The target is a bacterial protein with a transposase IS200-like domain, a fold known from enzymes that move mobile DNA. The binding site spans part of its beta sheet, the neighboring loops and a helical stretch near the end of the chain.

Target sequence: MREWQSQSHVRWYCKYHIVFVPKYRRRSIYGSLRRQIGGILRELCHQQGVELVEGHAMPDHIHLCLSIPPKYSVANTVGFLKGKSAIRNHRQFLGQKRNFTGLHFWARGYCVSTIGLDEEKIRAYIRDQEVEEQRQEQLRLQGL

The starting 64-residue minibinder: MDDFRDYVAVMDAAVRMVASDNPELVRLMKELKEAVDNLEEEKAYRLYDEIKEKMKELYGVVFH

This is the structural model for those sequences.
């Protein structure tokens, strides 16, 4: 199941596959945050004139496919997304107090590919993660 | 080493996502994580750089 695909029919030529993870590789992306992080990132992308083509939120990492205009920096785009979403994540979902920094939600660094990675292999990986997480969610609903 | 652990975590995610069927990269990634846990700084930096180069060459993935 795809949580936050673009509604656009356009396939952009400057597509980037980007991965970043929560600090300490924590499984921090769950519950209402996981359901809403796609909307948060899409809104932030829109603010920057970047299209979120496809995205997947796993408990311990984010995978984005972004269409970034050639004149914009990928590094600046990723920094904006990580910084702004970190602040919002702390304010809305983590019960944060006045002493949070927001800058520590995500681990430093990211990876990027401009080549279409083996998309079939990546989709299989994502499906396997989603199946595993649906199973874990079912167990929680059963009171486990 | 805390900052470096962040970069290692990103690399581990990428290797598992795109290179899980490459036994050499999987082993190198395991060795890197062990070197970090054992505070073997020079070994960890060498392993990180090696994996970084291979991921770029084989999969077009760049780490920042």
């Amino acid at each position: 199941m795809r949580e936050w695909q673009s509604q656009s029919h356009v396939r952009w030529y400057c597509k980037y596959h980007i991965v970043f993870v929560p600090k300490y590789r924590r499984r921090s992306i769950y519950g209402s945050l996981r359901r809403q992080i796609g909307g948060i990132l899409r809104e932030l992308c829109h603010q920057q004139g970047v299209e979120l083509v496809e995205g997947h939120a796993m408990p311990d990492h984010i995978h984005l496919c972004l269409s970034i205009p050639p004149k914009y920096s990928v590094a600046n785009t990723v920094g904006f997304l990580k910084g702004k979403s970190a602040i919002r994540n702390h304010r809305q979902f983590l019960g944060q107090k006045r002493n949070f920094t927001g800058l520590h939600f995500w681990a430093r660094g990211y990876c990027v590919s401009t080549i279409g990675l083996d998309e079939e292999k990546i989709r299989a990986y994502i499906r396997d993660q989603e199946v595993e997480e649906q199973r874990q969610e079912q167990l929680r609903l059963q009171g486990l | 080493m805390d900052d470096f652990r962040d970069y290692v975590a990103v690399m581990d995610a990428a290797v598992r996502m795109v290179a899980s069927d490459n036994p050499e990269l999987v082993r190198l990634m395991k060795e890197l994580k062990e070197a970090v846990d054992n505070l073997e700084e020079e070994k960890a930096y060498r392993l990180y750089d090696e994996i970084k180069e291979k991921m770029k060459e084989l999969y077009g993935v760049v780490f920042h």

The binder lays its first helix across the site and pairs a short terminal strand with the target's sheet. All structures and binding effects here are computed, so however reasonable they look, none is a measurement.

## Variant 1: Asp12Gln

What happens when Asp12Gln removes a charge from the binder's first helix?

Prediction: The variant outperforms the starting design in silico. Asp12 forms a salt bridge with target Arg25, whereas Gln12 hydrogen-bonds to that arginine and also reaches target Leu144. A longer, neutral side chain may suit this partly polar, partly greasy spot, even though binder Val18 and Asp21 lose their links to target Lys121. This variant becomes the current lead.

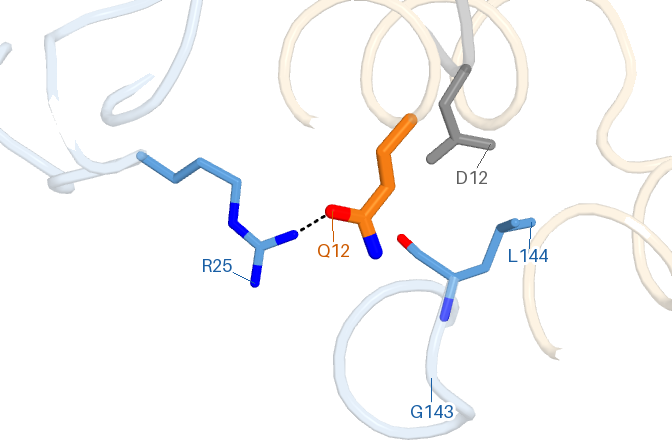
Asp12Gln beside target Arg25, Gly143 and Leu144, with the old side chain in gray, the new one in orange and target residues in blue. Here and below, any dashes link polar atoms that lie close in one sampled model; the text follows the consensus of the predictions, so the two can differ.

## Variant 2: Asp6Leu

How does Asp6Leu, a hydrophobic replacement early in the same helix, fare?

Prediction: It scores far below the current lead. Asp6 rests against target Lys23 and Ala107, forms a salt bridge with Lys23 and hydrogen-bonds to the backbone of Arg108. Leucine can make neither polar interaction, which may be why the binder cannot be placed reliably.

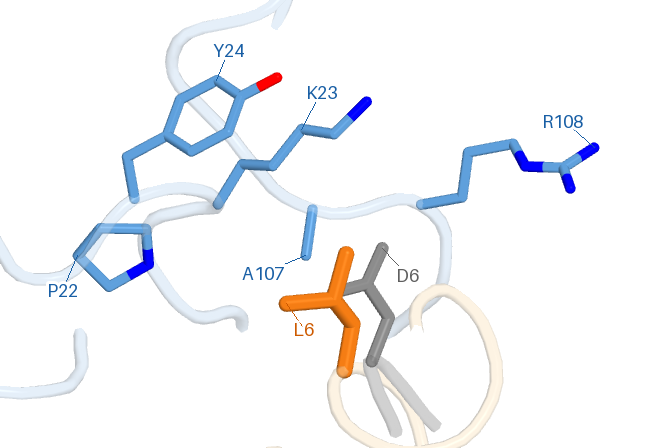
Asp6Leu near target Lys23, Ala107 and Arg108.

## Variant 3: Asp6Ala

What about a small side chain here, with Asp6Ala?

Prediction: This mutation is computed to be strongly unfavorable. Ala6 only grazes target Val21, Ala107 and Arg108, and aspartate's polar bonds are gone. Binder Asp3 also loses its packing against target Arg108. Leucine's bulk is therefore unlikely to be the whole problem.

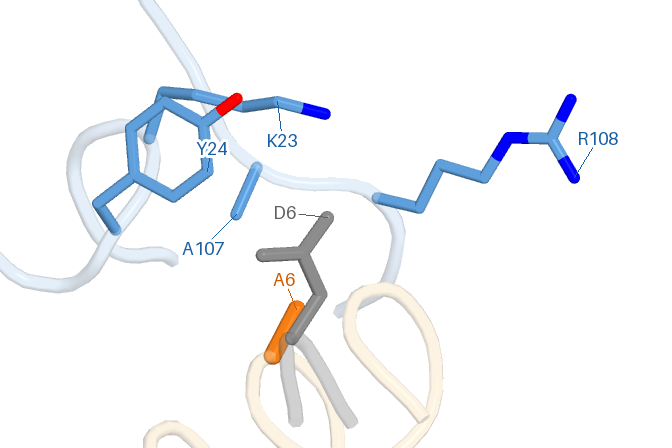
Asp6Ala near target Lys23, Ala107 and Arg108.

## Variant 4: Asp6Tyr

How does Asp6Tyr, which offers a ring and a hydroxyl, compare?

Prediction: It underperforms the current lead by a wide margin in silico. Tyr6 still touches target Lys23 and Ala107 and hydrogen-bonds to the Lys23 backbone, but it has no salt bridge. All three replacements lack a negative charge, suggesting that this basic patch favors a carboxylate. Asp6 stays.

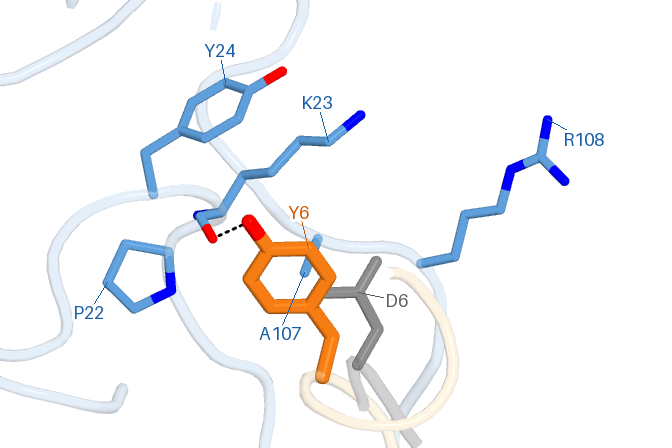
Asp6Tyr near target Lys23, Ala107 and Arg108.

## Variant 5: Gly60Phe

What does Gly60Phe do in the loop before the binder's strand?

Prediction: The variant scores below the current lead. Gly60 only brushes target residues 112 to 114, while Phe60 lies against Cys111 and Ser113. However, binder Val61 loses contact with target Cys111, and binder Val62 loses its backbone hydrogen bond to target Val112. The ring probably disturbs the strand pairing.

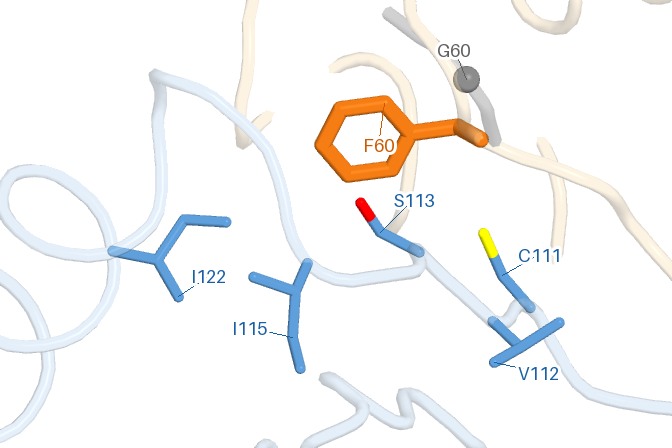
Gly60Phe near target Cys111, Val112 and Ser113.

## Variant 6: Arg16Asn

What follows when Arg16Asn shortens a side chain in the first helix?

Prediction: The change is computed to be unfavorable. In the current lead, Arg16 forms a salt bridge with target Asp60, lies along Gln136, Leu139 and Leu144, and makes hydrogen bonds to Arg135 and the Leu144 backbone. Asn16 makes only glancing contact with target Arg25 and Tyr125, and the binder shifts. Arginine's reach seems to matter, so it stays.

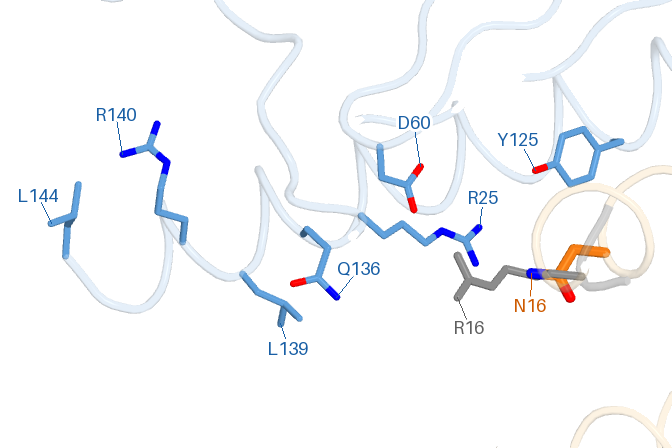
Arg16Asn with target Arg25, Asp60, Gln136, Leu139 and Leu144.

## Variant 7: Gln12Asp/His64Phe

What comes of Gln12Asp/His64Phe, which restores an aspartate and changes the binder's last residue?

Prediction: The pair underperforms the current lead in silico. Asp12 regains the salt bridge with target Arg25 but gives up Leu144. Phe64 keeps histidine's backbone bond and packing with target Tyr110 and adds contact with Val112. Given the first variant, the reversion could explain the drop, leaving phenylalanine's own effect uncertain.

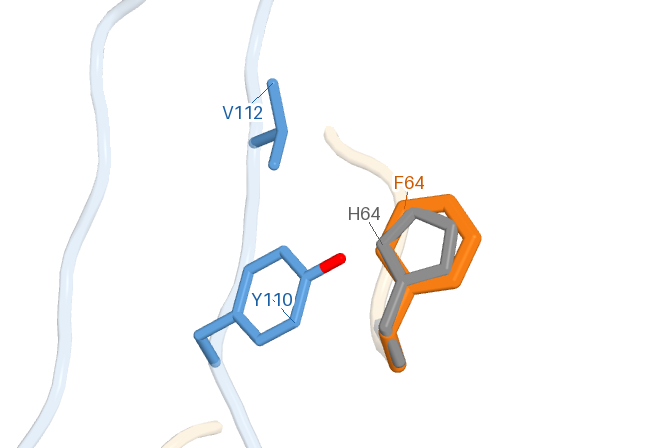
His64Phe beside target Tyr110 and Val112.

## Variant 8: Ala9Ile/Val10Ala

How does Ala9Ile/Val10Ala, enlarging one helix residue and shrinking the next, turn out?

Prediction: It scores far below the current lead. Ala9 sits against target Arg25, and Val10 nestles among target Val21, Tyr110 and Cys111. The variant has no dependable bound arrangement. Crowding at position 9, a cavity at position 10, or both could be responsible.

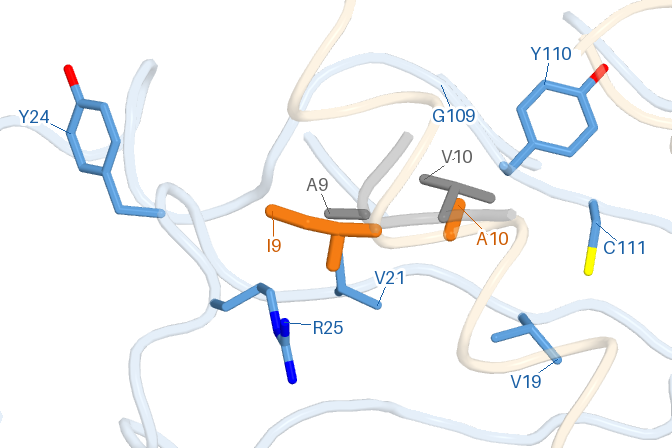
Ala9Ile/Val10Ala near target Val21, Arg25, Tyr110 and Cys111.

## Variant 9: Val18Gln

Does Val18Gln, a polar substitution late in the first helix, make a difference?

Prediction: The variant scores about level with the current lead. Val18 has no consistent partner on the target, and Gln18 touches target Leu117 without evident benefit. The position appears peripheral, and valine is retained.

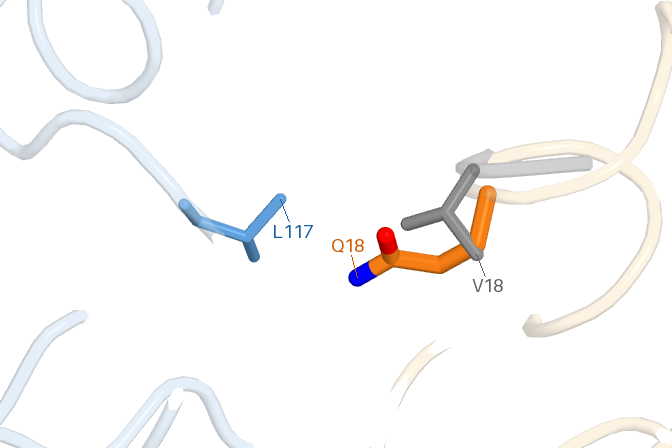
Val18Gln beside target Leu117.

## Variant 10: Gln12Glu/Val62Ala

What is the effect of Gln12Glu/Val62Ala, adding a helix charge and trimming the strand?

Prediction: Together the mutations are computed to be unfavorable. Glu12 forms a salt bridge with target Arg25 but lacks glutamine's contact with Leu144. Ala62 preserves the backbone bond to target Val112, although alanine generally favors strands less than valine does. Either mutation could carry the cost.

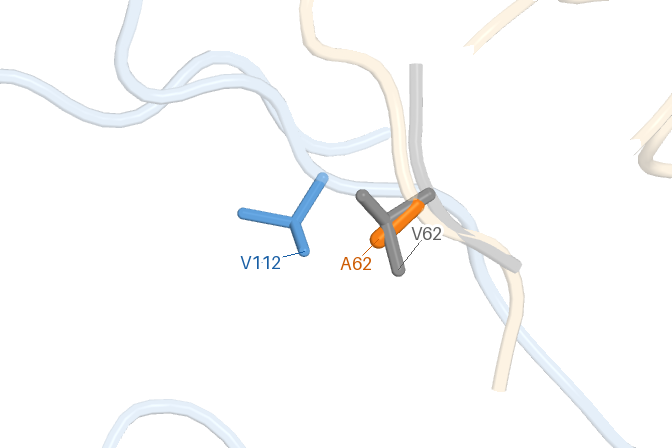
Val62Ala beside target Val112.

## Variant 11: Ala13Val/Val61Met

How does the binder respond to Ala13Val/Val61Met, which enlarges hydrophobic residues in the helix and loop?

Prediction: This variant outperforms the current lead in silico. Val13 keeps alanine's contact with target His61 and adds Val19, while Met61 touches target Cys111 as valine does. Binder Met17 trades target Val19 for His17. Fuller packing against the sheet is a plausible cause, but neither mutation can be credited alone. Both are carried forward.

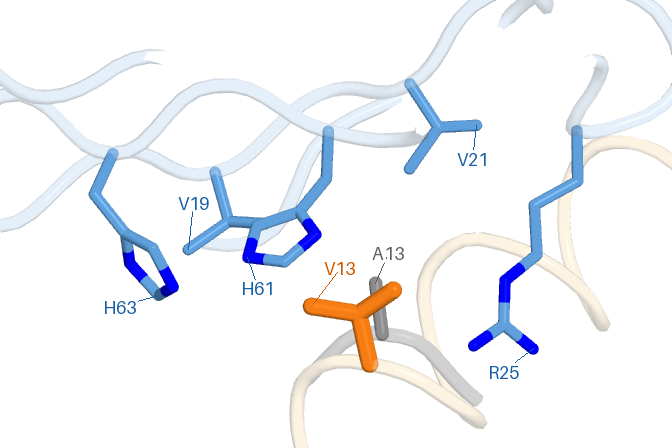
Ala13Val near target Val19, Val21 and His61.

## Variant 12: Lys30Arg

What does Lys30Arg, which keeps the positive charge, do in the binder's second helix?

Prediction: It scores above the current lead. Lys30 hardly reaches target Gln142, whereas Arg30 hydrogen-bonds to it. The broad guanidinium group probably bridges the gap more easily. Although binder Asp6 loses its bond to the target's Arg108 backbone, this variant becomes the current lead.

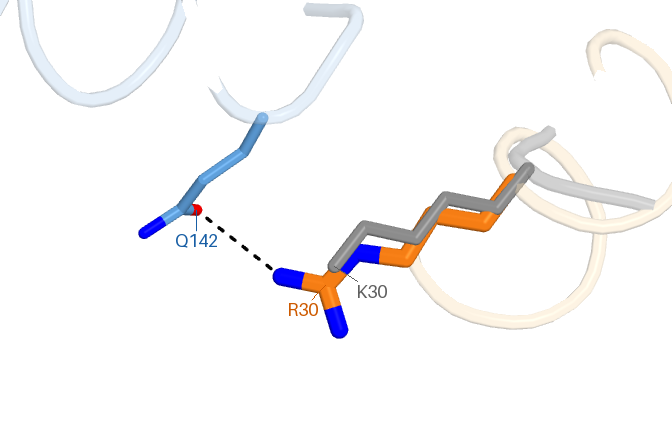
Lys30Arg beside target Gln142.

## Variant 13: Ala14Phe

What happens when Ala14Phe points an aromatic ring toward the target's sheet?

Prediction: The mutation is computed to be strongly unfavorable. Ala14 touches target Cys111, and Phe14 also reaches His17 and Val19. Yet binder Gln12 loses its hydrogen bonds to target Arg25 and Gly143, while binder Asp2, Arg5 and Asp6 engage Arg25 instead. The ring may wedge the helix out of its preferred seat.

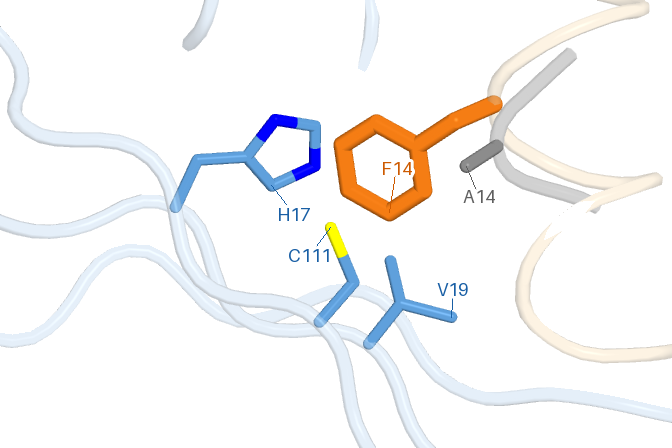
Ala14Phe near target His17, Val19 and Cys111.

## Variant 14: Lys33Phe/Val62Leu

Where does Lys33Phe/Val62Leu, altering the second helix and the strand, leave the design?

Prediction: It falls below the current lead in silico. Lys33 lies against target Gly143, whereas Phe33 meets Leu144. Leu62 maintains the backbone bond to target Val112. Elsewhere, binder Gln12 loses its bond to target Gly143, and binder Ala14 leaves target Cys111. These contacts do not reveal which mutation is responsible.

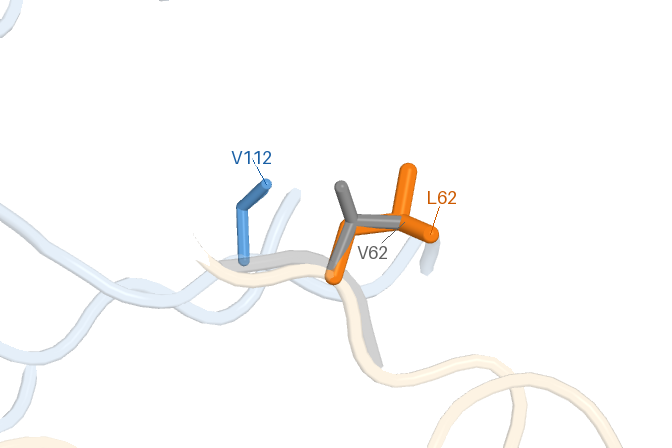
Val62Leu beside target Val112.

## Variant 15: Asp6Leu/Ala14Ser

How does Asp6Leu/Ala14Ser, a double change in the first helix, perform?

Prediction: It scores far below the current lead, with no reliable placement on the target. Asp6 had been holding target Lys23 and the Tyr24 backbone, and Ala14 had been touching target Cys111. Asp6Leu alone produced a similar result earlier, so little can be concluded about serine.

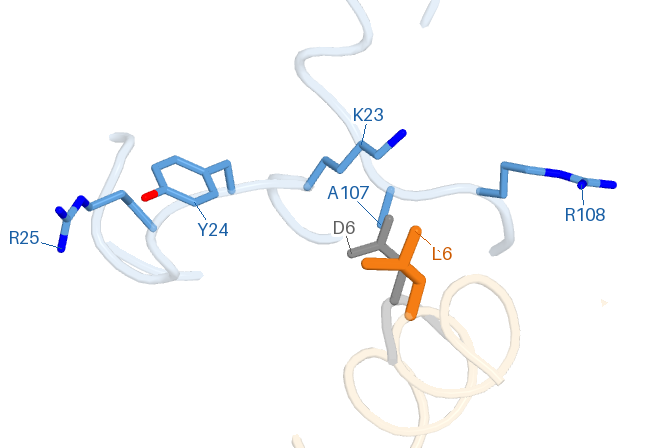
Asp6Leu near target Lys23, Tyr24 and Ala107.

## Variant 16: Val10Leu/Gly60Ala

What results from Val10Leu/Gly60Ala, a modest enlargement in both helix and loop?

Prediction: The pair is computed to be roughly neutral. Leu10 keeps valine's contacts with target Tyr110 and Cys111 and adds Val19 and Val21. Ala60 makes a backbone hydrogen bond to target Ser113, which glycine only skims. Meanwhile, binder Tyr7, Gln12 and Val13 lose interactions with target Gly109, Arg25 and Val19, respectively, perhaps offsetting the gains. Neither mutation is kept.

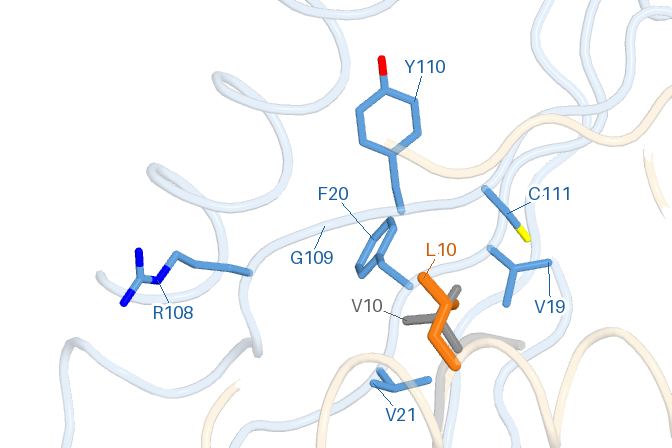
Val10Leu near target Val19, Val21, Tyr110 and Cys111.

The best design overall is variant 12, carrying Asp12Gln/Ala13Val/Lys30Arg/Val61Met. It scores far above the starting design, and its interface is predicted with confidence.

Final sequence: MDDFRDYVAVMQVAVRMVASDNPELVRLMRELKEAVDNLEEEKAYRLYDEIKEKMKELYGMVFH

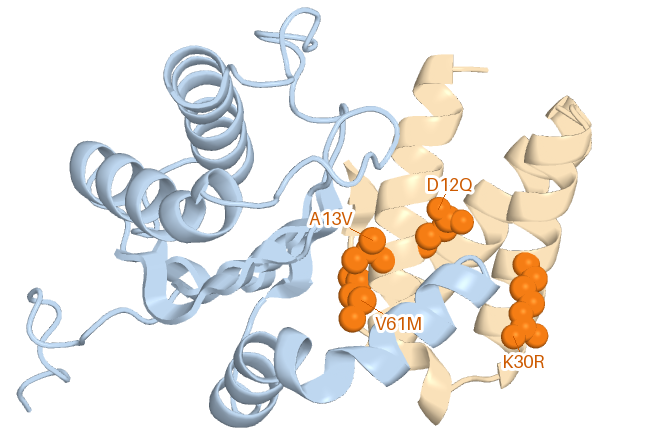
The whole final complex, with the target in pale blue, the binder in pale orange and side chains that differ from the start as orange spheres.

## What this target wants

The predictions favor a first helix anchored by binder Asp6, whose carboxylate pairs with target Lys23. Further along, they favor neutral Gln12 between target Arg25 and Leu144, and a long Arg16 reaching target Gln136, Leu139 and Leu144. In the second helix, Arg30 supplies a hydrogen bond to target Gln142.

Against the sheet, the modelled preference is for closely fitted hydrophobic residues: valine or possibly leucine at binder position 10, a small Ala14, and Val13 with Met61, which are supported only as a pair. Binder Val62 and His64 pair through their backbones with target Val112 and Tyr110, and that strand seems worth preserving.

The predictions argue against removing the charge at binder position 6, shortening Arg16, returning to aspartate at 12, or placing phenylalanine at 14 or 60. Added contacts appear to be of little use when they displace those already holding the helix and strand.